Minibinder variants against an archaeal DinB-like domain-containing protein

The target was a DinB-like domain-containing protein from Archaea.

Target sequence: MPESIKSLKFVYDYAKSLFEKRKDNHFEESMNTPLFKREKTAQYLFIHSISTLYMAMKKMDNPNASSTEITIKLDPESTAPLHEQLLDLFSKAIEAYVEVRVKYTEEDLKETFESPFGREMTYEDWFGFIIHHTIGHIYQAFRLQAIYLRHKV

Starting binder sequence: MSEREEVVDDLKFAISFTRASGDLYLKFGGSPEQIIGFLEEFVRDILDFLDFDKNNSTILSSEDIEELRREMLSVYYEFLEIAAQ

Folding the sequences together gives this model.
């Protein structure tokens, strides 16, 4: 199993554990309250990171997919707790990554393509970047949530 | 683990991750503006927390705050120097 898949699964398990710890302590407020005069919330960062991963993988799988088909977001009609909805979206983004990543052999990873940065990259470097981007913003979201919880209560 | 220890560990991890992010952007040939723009969001989050904690809470000692601020700024200025080349 690729190390990047292990890393995403580890972060998912950590998110699940962390949300379980926080679910009964102003969870929705902690995710949706802007801090430091910023517009971006913890929830925005969490969803941005996993939706960027999901979109990137879906476009690699089908370059002709519409924007609607490659977008994941919270269901406004859902009655499930927010922490469960966020974990469900993260799971879907991980599934999209796994479906694409397992198609690349070690030899395929050494091939180059024109990346979204407008320059040539190997697939290995691109997967490394997108995983790091995803994990970085997810941990940023955890940090903002923690700040709210420590100073609100 | 105490609340203080958790906060210190989280901030040290965040600082280390900010450095790793800058290193990745350099590896991929990001422009100085892209690198600094990306890093500033993480740097600002950490410095804003330290300022907020100093003014509104006593979770961190003054020594913790000063050390963490120094560590974060050291990382940021390192990338500013690289971007200025």

All structures and binding changes described here were predicted by computation, not observed in experiments.

The first step made the edits A20L/F42M in the starting binder, and the modelled interaction stayed about the same. On helix 1, L20 rested against target H132, which the alanine had only grazed. On helix 2, F42 had packed against target G136, whereas M42 found no lasting partner. A gain may have offset a loss, but neither edit was tested alone. The starting design remained the best design so far.

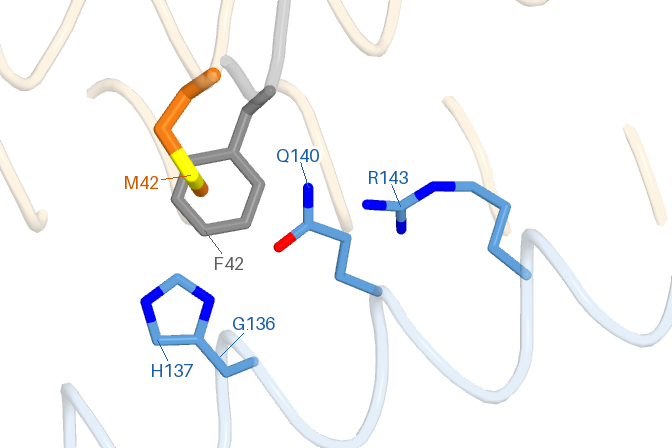
The F42M edit near target G136, H137, Q140 and R143, with the old side chain in gray, the new one in orange and target residues in blue. Throughout, dashed lines are the polar contacts of just the one model drawn; only those that persist from model to model count as bonds in the text.

D10P, in helix 1, was expected to give a weaker binder. The aspartate had made only glancing contact with target R143, and the variant could not be placed reliably on the target. Proline lacks the backbone NH that a helix needs for hydrogen bonding, so it probably disturbed the helix itself. The edit was dropped.

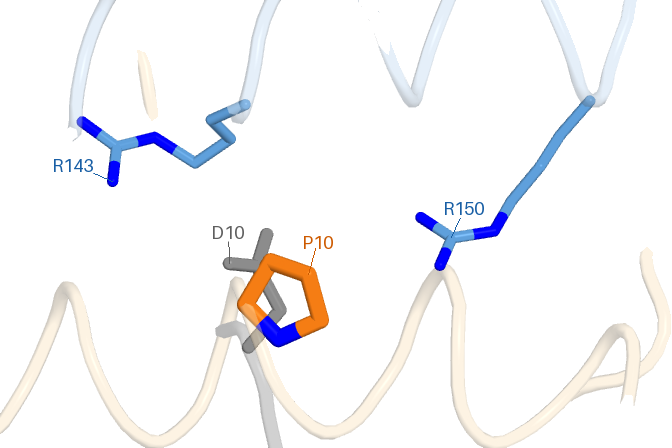
The D10P variant laid onto the earlier design's pose, beside target R143 and R150.

D45H, in helix 2, was favored by the calculation. The aspartate had formed a salt bridge with target R38. Histidine instead lay against target Q140, R143 and L144 and hydrogen-bonded to R143. That arginine also gained a salt bridge with binder D10 and packing from binder F49. A ring able both to pack and to hydrogen-bond on the target helix was apparently worth more than an ion pair with a loop. H45 was carried forward.

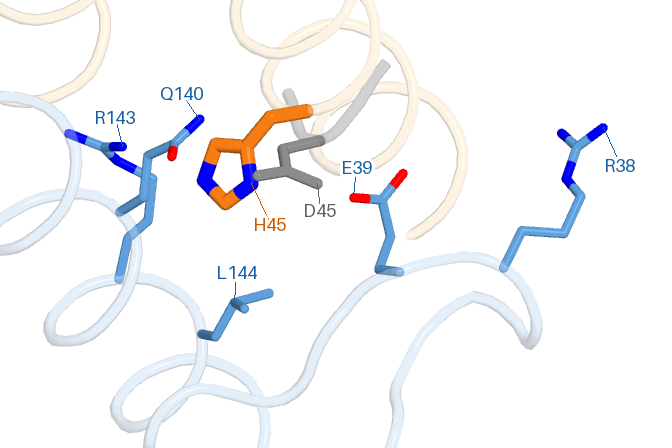
The D45H edit with target R38, E39, Q140, R143 and L144.

With F42Q, the modelled interaction got weaker. In the best design so far, the phenylalanine covered target G136, H137 and Q140, while glutamine only brushed Q140. Glycine has no side chain and leaves a shallow hollow on a helix, which the flat ring probably filled better than a flexible amide did. F42 stayed.

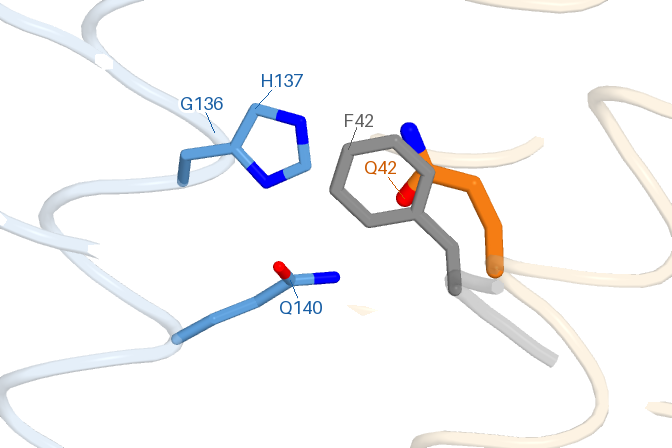
The F42Q edit facing target G136, H137 and Q140.

The next step, F42I, was predicted to be very harmful. The ring that had covered target G136, H137 and Q140 was gone, and no dependable bound arrangement emerged, so new contacts could not explain the result. Isoleucine is hydrophobic but shorter and branched near the backbone, which suggested that hydrophobicity alone was not enough here. It was not kept.

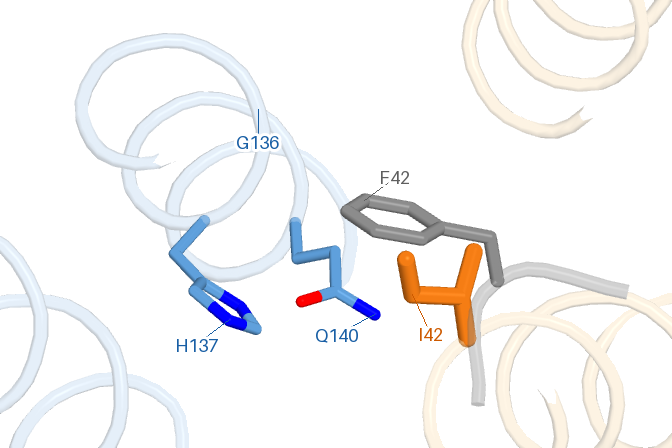
The F42I edit beside target G136, H137 and Q140.

F28S, at the end of helix 1, was expected to help. Phenylalanine had leaned on target M121, D125 and F129. Serine kept contact with the first two and hydrogen-bonded to target R119 through both backbone and side chain. A small polar residue seemed to suit this partly charged patch, where a target strand meets a helix. S28 joined H45 in the best design so far.

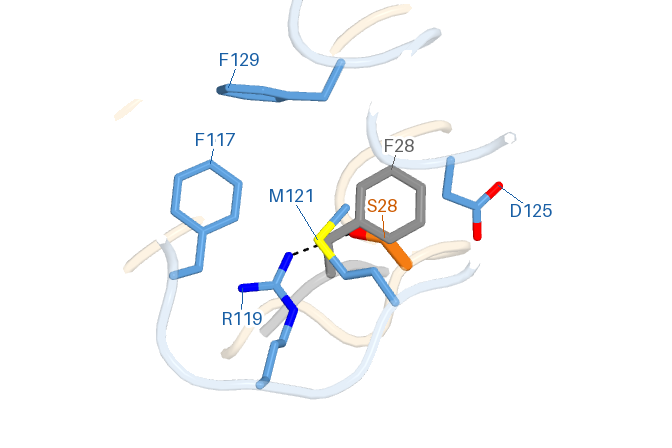
The F28S edit among target F117, R119, M121, D125 and F129.

The helix 2 pair E41P/F42M was expected to make a much weaker binder. Binder E41 lost its salt bridge with target R38, and position 42 lost its packing across target G136, H137 and Q140. Both new residues scarcely reached Q140. Proline may also have distorted the helix. F42M had been tolerated alongside A20L, which cast suspicion on E41P, though that was in a different background. Both edits were discarded.

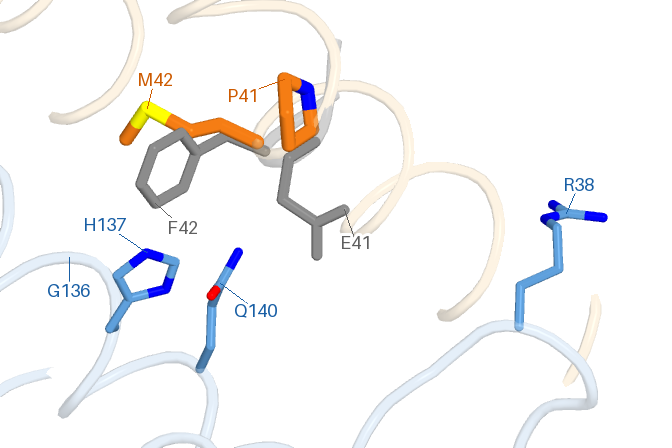
The E41P/F42M edits with target R38, G136, H137 and Q140.

The calculation strongly disfavored F17W/H45D. On helix 1, tryptophan kept the phenylalanine's contacts with target H132 and I135 and hydrogen-bonded to the H132 backbone, but no longer sat on G136. Binder D45 paired again with target R38 and still touched Q140, while letting go of R143 and L144. The salt bridges from binder D10 to target R143 and from binder E41 to target R38 disappeared too. Undoing D45H probably explained part of the loss, and the tryptophan's share was unknown. Neither edit was kept.

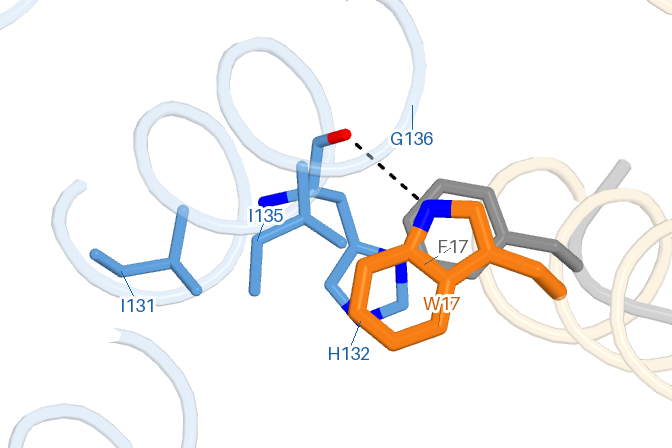
The F17W edit next to target I131, H132, I135 and G136.

F49I, further along helix 2, made the modelled interaction much stronger. Isoleucine preserved the packing against target R143 and I147 and also reached F36 in a target loop. Its compact, branched shape may have fitted between loop and helix better than the ring. Elsewhere, binder E3 lost a salt bridge with target R150 and binder S28 lost touch with target D125, so the contacts only partly explained the size of the gain. I49 was carried forward.

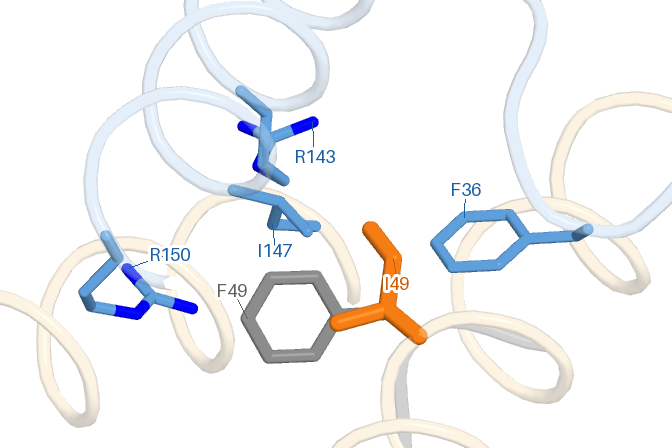
The F49I edit with target F36, R143, I147 and R150.

F42D/D53Y, both in helix 2, was predicted to be helpful. Position 42 exchanged its ring packing for a hydrogen bond to target Q140. Position 53 gave up a salt bridge with target R150 and laid a tyrosine against target I147 and H151, while binder E3 and E6 formed salt bridges with R150 instead. The tyrosine may have paid for the lost ring, or the aspartate's hydrogen bond may have been useful in itself, but no variant separated the two. Both entered the best design so far.

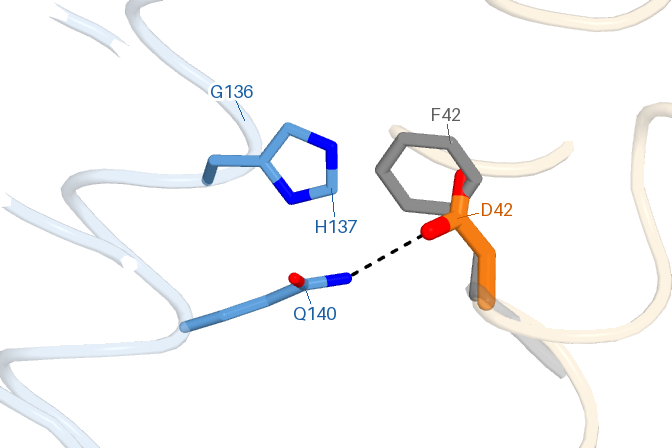
The F42D edit opposite target G136, H137 and Q140.

L11I, in helix 1, was predicted to make little difference. Leucine had only skimmed target R143, and isoleucine made no consistent contact, so there was probably little to lose at this peripheral position. The salt bridge from binder E41 to target R38 also vanished, without evident cost. L11 was retained.

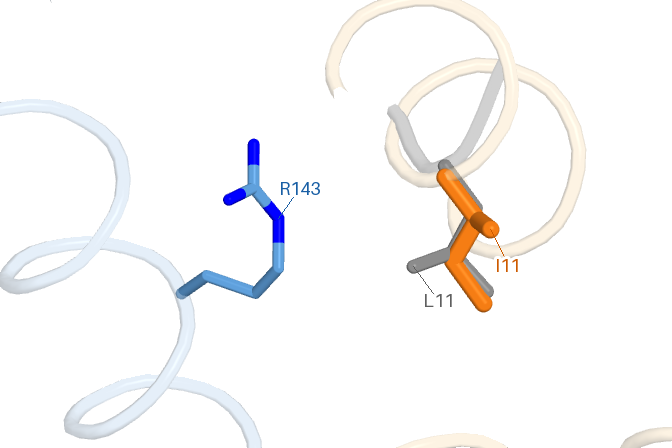
The L11I edit near target R143.

The calculation neither favored nor disfavored F17H/F52Y. Histidine still packed against target H132 and G136 and added hydrogen bonds to both, though it lost I135. On helix 2, tyrosine met the same target residues as the phenylalanine, namely F36, I147 and H151. Binder Y25 lost its contact with target F129. Each edit replaced one ring with another, which probably preserved most of the fit. The best design so far was unchanged.

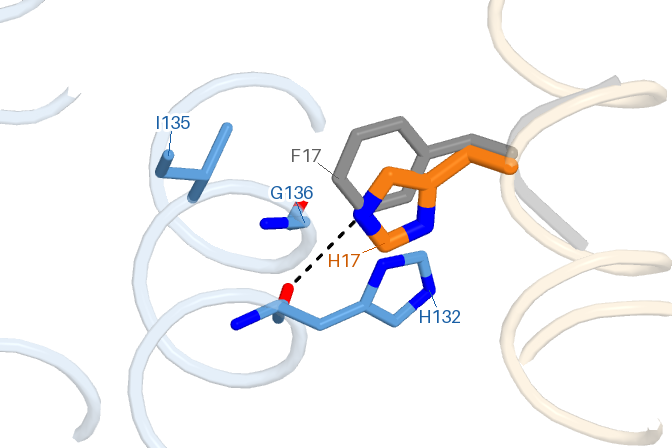
The F17H edit with target H132, I135 and G136.

L11Y was expected to hurt. The tyrosine packed against target R143, which leucine had hardly reached, and binder A20 came to rest on target H132. However, binder E6 lost its salt bridge with target R150, and binder S21 lost its backbone hydrogen bond to target H132. The bulkier residue may have shifted helix 1, buying local contact at the expense of polar interactions on either side. The edit was set aside.

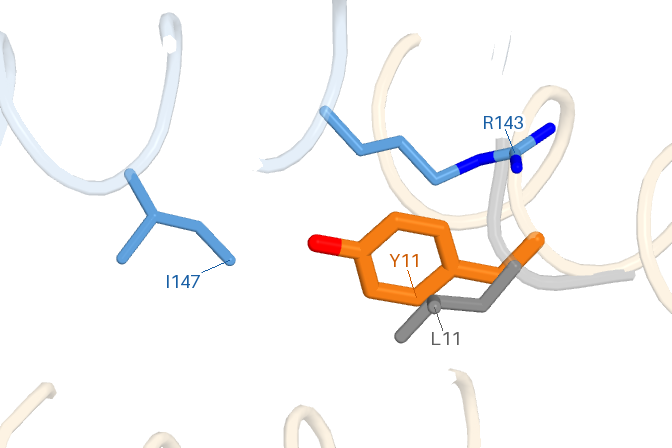
The L11Y edit beside target R143 and I147.

F17V was disfavored by the calculation. The backbone hydrogen bond to target H132 survived, but the packing against H132, I135 and G136 did not. Valine was probably too short to span that surface. Binder E41 also lost its salt bridge with target R38. New contacts from binder L24, G29 and F38 to target F129, R119 and F117, respectively, evidently did not compensate, and F17 stayed.

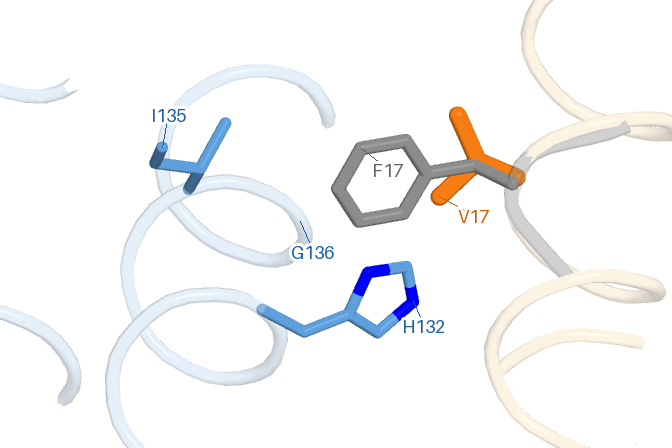
The F17V edit facing target H132, I135 and G136.

F17H on its own was predicted to be harmless, though no better than phenylalanine. The histidine again packed against target H132 and G136, gave up I135 and added hydrogen bonds to the backbone and side chain of H132. Set beside the valine result, this suggested that a ring mattered here, and that polar contacts could make up for somewhat less hydrophobic surface. The edit was not adopted.

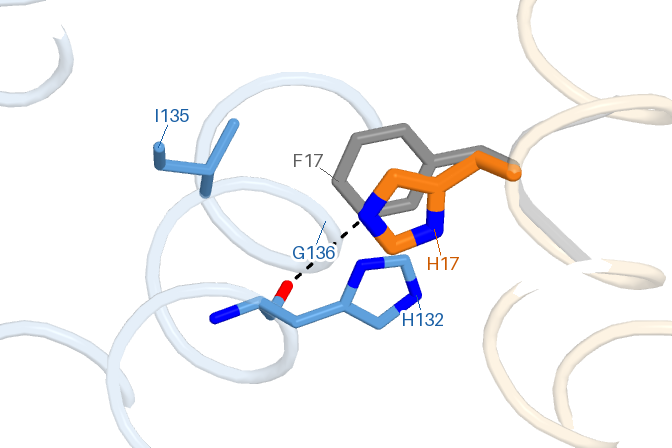
The single F17H edit next to target H132, I135 and G136.

Y25F, in helix 1, left the modelled interaction essentially unchanged. Either ring packed against target F129, which now also met binder L24. The tyrosine hydroxyl therefore appeared to contribute little, and Y25 remained.

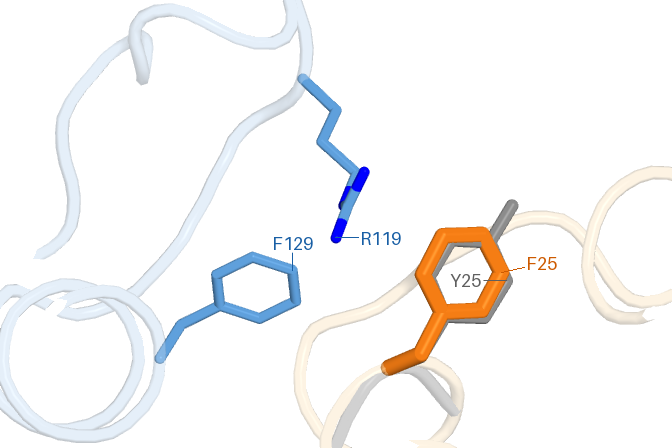
The Y25F edit with target R119 and F129.

The best design overall carried F28S/F42D/D45H/F49I/D53Y. It was expected to be a much stronger binder than the starting design, and its interface was predicted with confidence.

Final binder sequence: MSEREEVVDDLKFAISFTRASGDLYLKSGGSPEQIIGFLEEDVRHILDILDFYKNNSTILSSEDIEELRREMLSVYYEFLEIAAQ

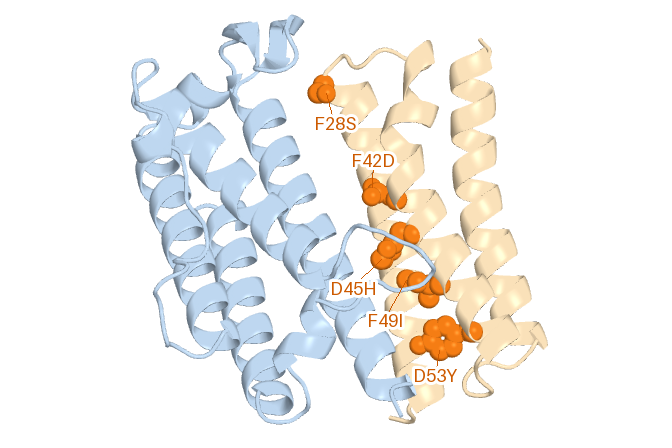
The whole final complex, with the target in pale blue, the binder in pale orange and the side chains that differ from the start as orange spheres.

Against this target, the predictions favored a binder whose helix 2 packed closely along target Q140 to H151 and the neighboring F36. That meant histidine rather than aspartate at binder position 45, isoleucine rather than phenylalanine at 49, and an aromatic ring at 52. Tyrosine at 53 and a hydrogen-bonding aspartate at 42 were supported only as a pair. On helix 1, the predictions favored a phenylalanine or histidine ring at 17, over target H132 and G136, and a small hydrogen-bonding residue at 28, near target R119. Tyrosine and phenylalanine served about equally at 25. Acidic binder residues met the target's arginines, with E3 and E6 at R150, D10 at R143, and E41 and D48 at R38.

The predictions disfavored the variants with proline inside a binder helix, as well as valine at 17, a bulky tyrosine at 11, and glutamine or isoleucine in place of the ring at 42. Overall, they favored side chains matched to the local shape and polarity of the target over ones that were merely larger or more hydrophobic.